Q: What is the target, and where does the binder sit?

A: The target is a copper-binding protein from Pseudomonas aeruginosa. The binder, a nanobody, sits against a site made mostly of strands and their neighbouring loops. Every structure and outcome here is a computed prediction, with no experimental check.

Q: The target sequence is: MKTRYLYATLLLALTFGAQAETMPGMAMEDMQTQQAAATATAEGTVKAIAPDRASITVAHGAVPTLRWPPMTMRFKITPEQSHGLTVGDRVTFDFRVDAGAASIVAIRRQ

The starting nanobody is: EVQLVESGGGLVQAGGSLRLSCVASGINIENHFVAWYRQPPGNERDWVATIVLGLISYADSVKGRFTVSRDNAKNTLYLQMNSLEPEDTATYYCWDNDHDIWGQGTLVTVSS

Computed backbone of the complex, before any changes:
């Protein structure tokens, strides 16, 4: 899969949890600006699933609400959400981009 | 080999400015979800800023002072840091979400 730096895994987990914990002092106005990057919906093909099943890579179509073209992106996912997924699956999913993470909110195979 | 290399760190007086660079090689980061993080001495690594296409976000502690940008021709991510404070002292790392890789970091020290 990759030659990943070991402490990146630890930092990734803490950083994603810590952004809520560090409370970058986000006011409600800033939280609503963060919520402007609210849940988006996409379709795509699963290109990779991390060995720990905590992230997946999806080649997805356009995301009009974000004005994104088709592209391939890695999404944080829980092992529970990724259960039953395999590389090559076509999926429809909702995701959120906030702080340092793109996270699956909901996902299902087509 | 896919690699990210940060540079531009150094010693600066409070109120000063620095611009950090993160040069990518072996990948094109143009459309990637990329981010800056920092690790203060003796502390955990904290998120600083994210850029993915036109979506840019910042940690509250740096809003209005730091600006992230990307130069696609140079395959480089930048962090412009203004109005630096002693609390900004940290090793700064760039991270590419899509390959899950980190640079080795560049040290910024802000003296009062």
């Amino acid at each position: 899969m990759k030659t990943r730096y070991l402490y990146a895994t630890l930092l990734l987990a803490l950083t994603f949890g810590a952004q809520a914990e560090t409370m970058p002092g986000m006011a409600m106005e800033d939280m609503q600006t963060q919520q402007a990057a609210a849940t988006a919906t996409a379709e795509g093909t699963v290109k990779a699933i991390a060995p720990d099943r905590a992230s997946i890579t999806v080649a997805h179509g356009a995301v009009p609400t974000l004005r994104w073209p088709p592209m391939t992106m890695r999404f944080k996912i829980t092992p529970e959400q990724s259960h039953g997924l395999t590389v090559g699956d076509r999926v429809t999913f909702d995701f959120r981009v906030d702080a340092g993470a793109a996270s699956i909110v909901a996902i299902r195979r087509q | 080999e896919v690699q990210l290399v940060e540079s531009g760190g150094g010693l600066v007086q409070a109120g000063g400015s620095l611009r950090l660079s993160c040069v990518a090689s072996g990948i094109n980061i143009e459309n990637h979800f990329v981010a800056w993080y920092r690790q203060p001495p003796g502390n955990e690594r904290d998120w600083v800023a994210t850029i993915v296409l036109g979506l840019i976000s910042y940690a509250d502690s740096v809003k209005g002072r730091f600006t992230v940008s990307r130069d696609n021709a140079k395959n480089t991510l930048y962090l412009q840091m203004n109005s630096l404070e002693p609390e900004d002292t940290a090793t700064y790392y760039c991270w590419d979400n899509d390959h899950d890789i980190w640079g080795q970091g560049t040290l910024v020290t802000v003296s009062s």

With each chain numbered sequentially, not by an antibody scheme, what does Asp98Leu in the binder's CDR3 loop do?

A: The predicted effect is large and positive. Asp98 hydrogen bonds to the backbone of target Arg74, whereas leucine lies against target Thr72 and Met73. The pose shifts, with binder Asn97 settling against Arg74 and binder Leu53 leaving target Met71. Nonpolar contact seems to be worth more here than the hydrogen bond. This design becomes the reference, the best so far, on which further edits are made.

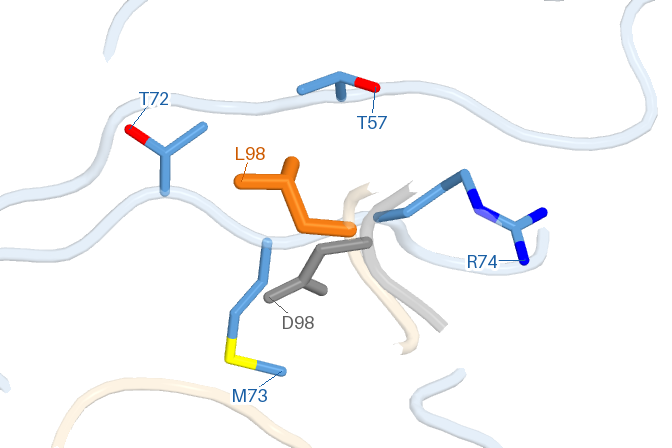
Asp98Leu, with the old side chain in gray, the new one in orange, and target Thr57, Thr72, Met73 and Arg74 in blue. Only one of the repeated predictions is pictured each time, with dashes for its possible hydrogen bonds; a bond that most other predictions lack is treated as absent in the text.

Q: What about Leu55Tyr in CDR2 together with Asp100Thr in CDR3?

A: The pair has a strongly negative predicted effect. Leu55 rests on target Ala36 and Val97; tyrosine keeps Val97 and hydrogen bonds to its backbone, but loses Ala36. Threonine still touches target Arg74 but cannot make Asp100's salt bridge to it. The pose shifts, and either edit could be responsible.

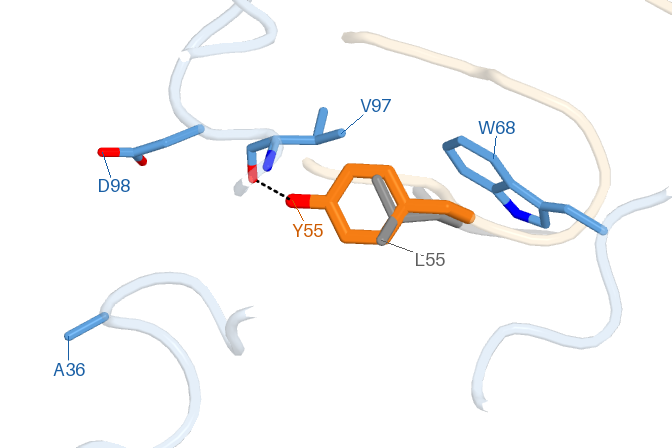
Leu55Tyr, with target Ala36, Trp68, Val97 and Asp98.

Q: How does Val52Leu in CDR2 fare?

A: Its predicted effect is negative. Valine touches target Trp68, and the longer leucine also reaches Met71 and Met73. The binder moves as well, so the extra bulk may disturb the fit around it.

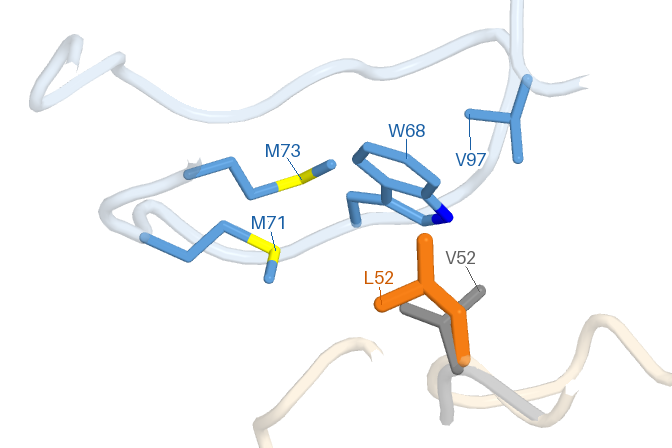
Val52Leu, with target Trp68, Met71, Met73 and Val97, and the old binder laid onto the new pose.

Q: And Leu55Ile?

A: That step is predicted to have a large negative effect. The contacts with target Ala36 and Val97 disappear, and in the shifted pose isoleucine only grazes Trp68. Both side chains are hydrophobic and equal in size, but isoleucine branches nearer the backbone, which suggests that shape matters here.

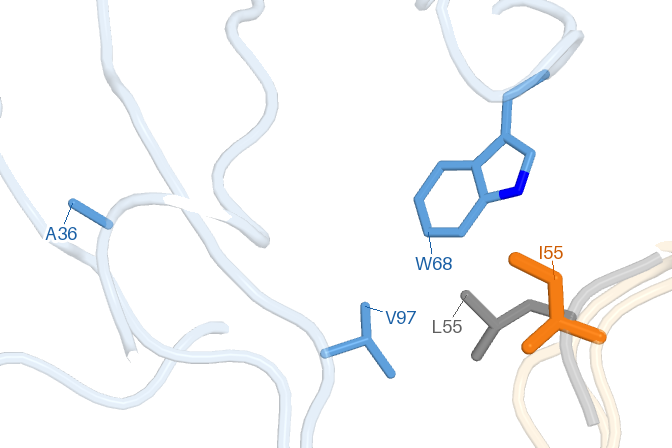
Leu55Ile, with target Ala36, Trp68 and Val97.

Q: What happens when Leu55Gln is combined with Asn97Tyr in CDR3?

A: The predicted effect is strongly negative. In the reference, Leu55 covers a nonpolar spot, while Asn97 lies against target Arg74 and hydrogen bonds with it through both backbone and side chain. The variant cannot be placed reliably on the target, so its contacts are unknown, and neither edit can be singled out.

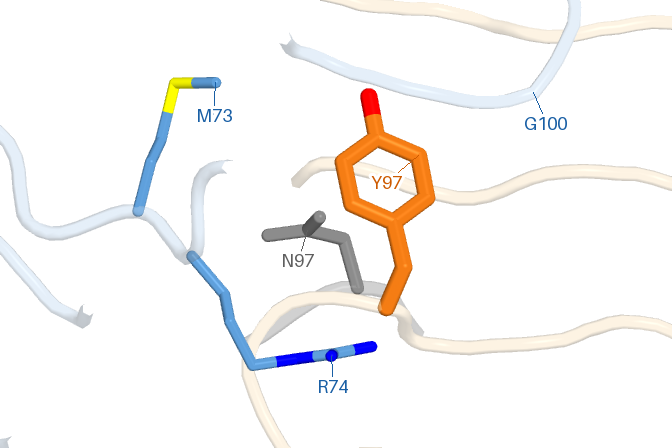
Asn97Tyr laid onto the earlier design's pose, with target Met73, Arg74 and Gly100.

Q: What does Asn97Asp do by itself?

A: It has a large negative predicted effect, and no dependable pose emerges. Aspartate has nearly the shape of asparagine, but is charged and lacks the amide's hydrogen bond donor. That donor is plausibly what the backbone of target Arg74 needs.

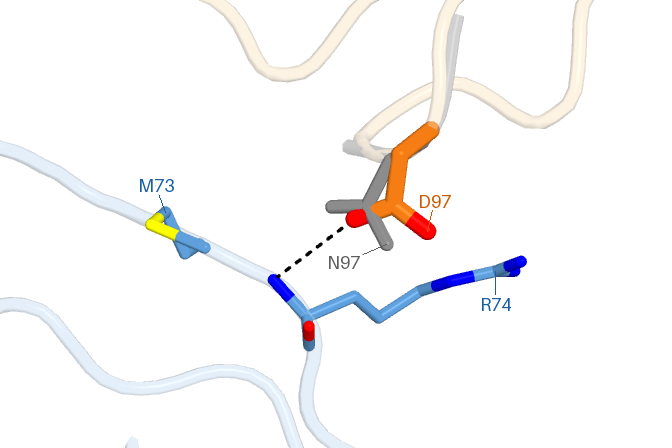
Asn97Asp, with target Met73 and Arg74.

Q: And the opposite exchange nearby, Asp100Asn?

A: The effect is predicted to be negative. Asparagine stays against target Arg74, but the salt bridge goes and the pose shifts. The charge pairing probably helps in this reference.

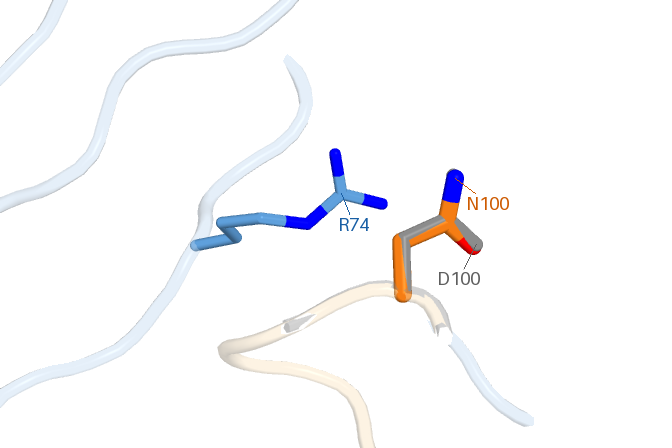
Asp100Asn, with target Arg74.

Q: What comes of Asn97Arg?

A: A strongly negative predicted effect. The binder's placement becomes too uncertain to read contacts from. A long, positive side chain is probably a poor substitute for a compact amide hydrogen bonded to target Arg74, which is itself positive.

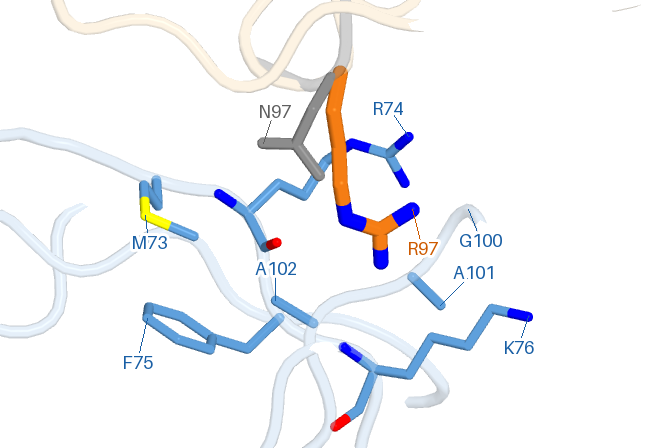
Asn97Arg laid onto the earlier design's pose, with target Met73 to Lys76 and Gly100 to Ala102.

Q: How about Leu55Arg?

A: Here the predicted effect is large and negative. Arginine gives up target Ala36 and Val97 and merely brushes Leu66. As the pose shifts, binder Phe33 also loses target Ala102. A charged group seems ill suited to the nonpolar spot that leucine fills.

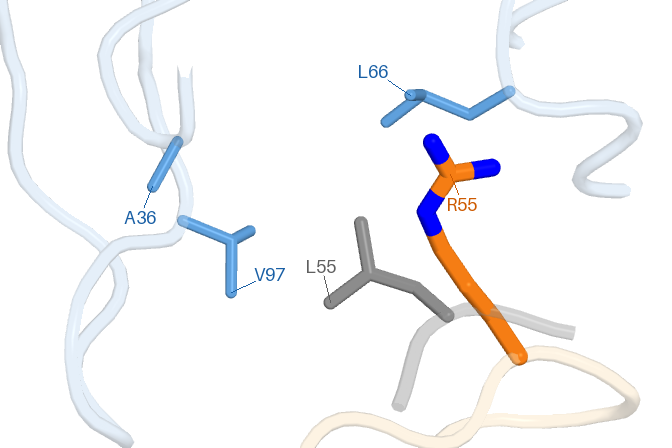
Leu55Arg, with target Ala36, Leu66 and Val97.

Q: What does Asn31Phe in CDR1 do?

A: Its predicted effect is positive. Asparagine makes only glancing contact with target Met71, whereas phenylalanine rests on target Pro69, and the adjusted pose returns binder Leu53 to Met71. Aromatic rings often sit well against proline, which may explain the gain. The reference now carries Asn31Phe and Asp98Leu.

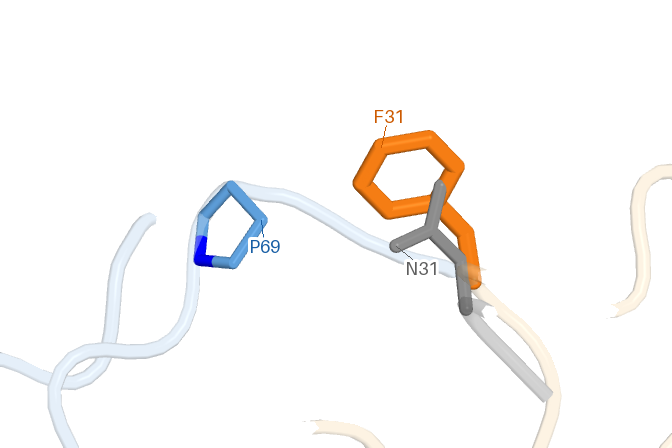
Asn31Phe, with target Pro69.

Q: On that reference, how does Leu98Arg fare?

A: The predicted effect is strongly negative. Arginine keeps leucine's contact with target Thr72 but loses Met73. The original aspartate also lacks that contact, so covering the methionine looks like the main advantage of leucine.

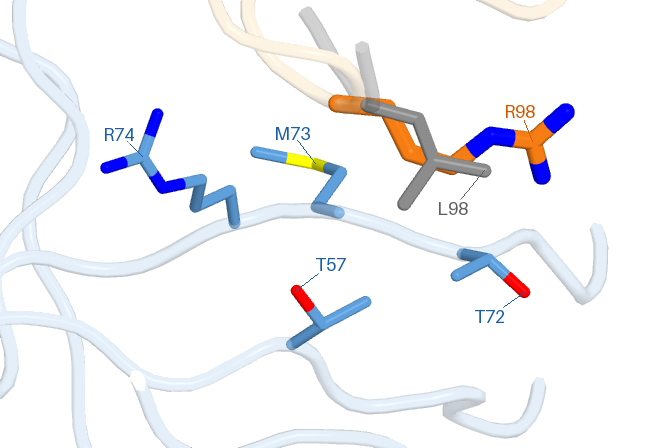
Leu98Arg, with target Thr57, Thr72, Met73 and Arg74.

Q: And Asp100Trp?

A: This step has a large negative predicted effect. Tryptophan spreads over target Ser55, Arg74 and Lys76, but the salt bridge is lost, along with binder Asn97's backbone hydrogen bond to Arg74. The bulky ring may push CDR3 into a poorer position despite touching more of the target.

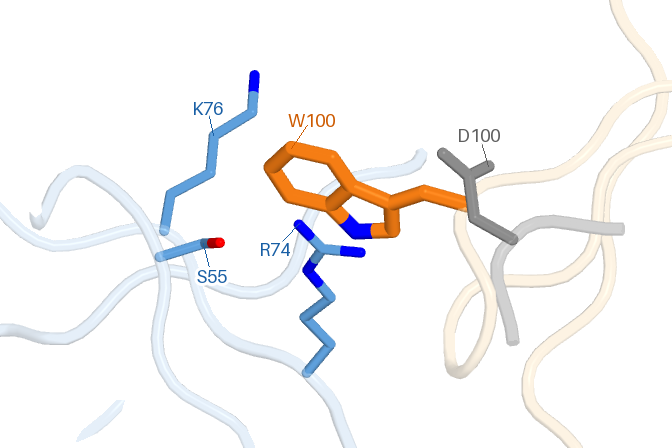
Asp100Trp, with target Ser55, Arg74 and Lys76.

Q: What about Phe33Val in CDR1 along with Asn97Gln?

A: Together their predicted effect is strongly negative, and the pose is unreliable. In the reference, Phe33 spans target Met73, Val97, Gly100, Ala101 and Ala102. Valine may be too small for that patch, and glutamine may be too long to keep Asn97's hydrogen bonds with target Arg74, but this step cannot separate the two.

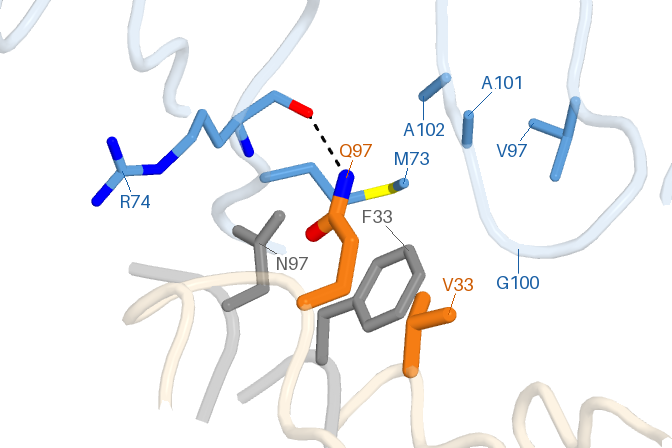
Phe33Val and Asn97Gln, with target Met73, Arg74, Val97 and Gly100 to Ala102.

Q: What does Thr50Ala in CDR2 change?

A: The predicted effect is large and negative. Both side chains only skim target Gly100, so the local contacts do not explain it. The pose does shift, and binder Leu53 loses target Met71, so threonine may help position CDR2.

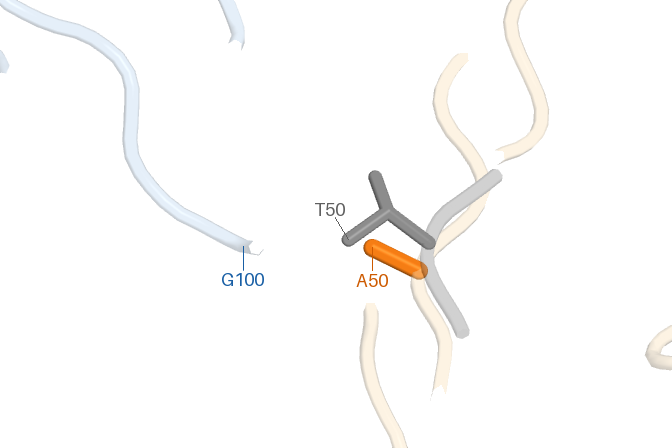
Thr50Ala, with target Gly100.

Q: How do Leu53Phe and Gly54Asn, both in CDR2, fare together?

A: They have a positive predicted effect. Phenylalanine keeps leucine's contacts with target Trp68, Pro69 and Met71. Where glycine has no lasting contact, asparagine hydrogen bonds to target Trp68 and the backbone of Leu66. Binder Phe31 also gains Met71, and binder Leu55 gains Trp68. The new hydrogen bonds and broader packing could both contribute, so neither edit takes sole credit. Both join the reference.

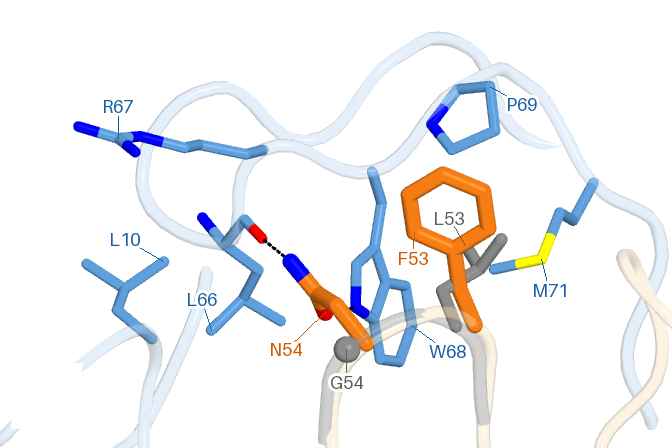
Leu53Phe and Gly54Asn, with target Leu10, Leu66 to Pro69 and Met71, and the old binder laid onto the new pose.

Q: What follows from Phe33Ser with Asn54Leu?

A: A strongly negative predicted effect. Of Phe33's broad patch, serine retains only a faint touch on target Met73. Leucine cannot make Asn54's hydrogen bonds and finds no stable contact. The pose shifts, and binder Thr50 loses the hydrogen bond it makes in this reference to the backbone of target Ala99. Either edit could account for the outcome.

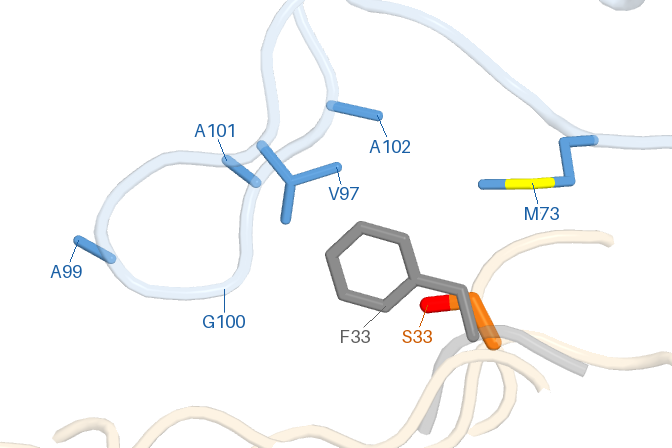
Phe33Ser, with target Met73, Val97 and Ala99 to Ala102.

Q: And Asp100Gln?

A: The predicted effect is about neutral, and the reference stays. Glutamine lies against target Arg74 without the salt bridge, and the shifted pose loses binder Asn97's backbone hydrogen bond. Those losses alone therefore seem insufficient to explain the asparagine and tryptophan outcomes at this position, although the references differ. The contacts do not show why glutamine is tolerated.

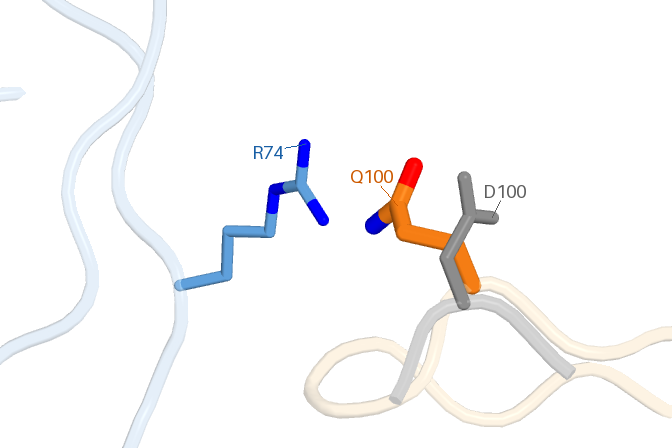
Asp100Gln, with target Arg74.

Q: Which design is best overall?

A: The one carrying Asn31Phe, Leu53Phe, Gly54Asn and Asp98Leu. Against the start, their combined predicted effect is large and positive, and the interface is modelled with confidence.

Its sequence is: EVQLVESGGGLVQAGGSLRLSCVASGINIEFHFVAWYRQPPGNERDWVATIVFNLISYADSVKGRFTVSRDNAKNTLYLQMNSLEPEDTATYYCWDNLHDIWGQGTLVTVSS

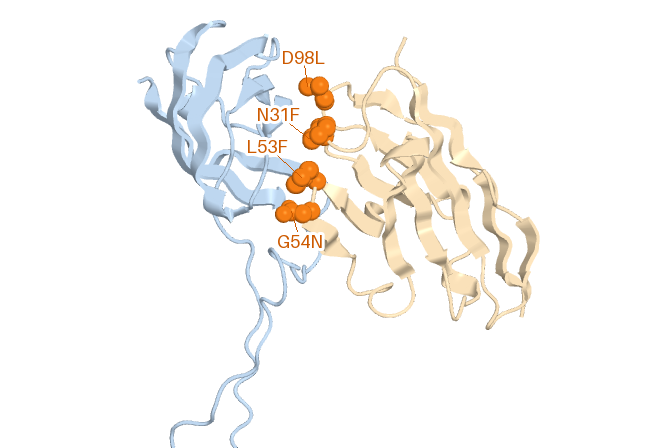
The final complex, with the target in pale blue, the binder in pale orange and the side chains that differ from the start as orange spheres.

Q: So what does this target want from a binder?

A: The predictions favor well-fitted hydrophobic side chains over its nonpolar surface. Binder Phe31, Val52 and Phe53 together cover target Trp68, Pro69 and Met71, and binder Leu55 lies between target Trp68 and Val97. Binder Phe33 spans the patch around target Met73 and Val97, framework Trp47 meets target Ala99 and Gly100, and binder Leu98 covers target Thr72 and Met73.

They also favor small polar side chains where the target offers its backbone: binder Thr50 at target Ala99, Asn54 at target Leu66, and Asn97 at target Arg74. At binder position 100, aspartate pairs with that arginine, though glutamine does about as well in the final design.

They disfavor arginine at binder positions 55, 97 and 98, tryptophan at 100 and alanine at 50. Shrinking Phe33 also looks costly, though it is seen only in paired edits. Even conservative edits such as Val52Leu, Leu55Ile, Asn97Asp and Asp100Asn have negative predicted effects, so exact shape and hydrogen bonding appear to matter more than simply touching more of the target.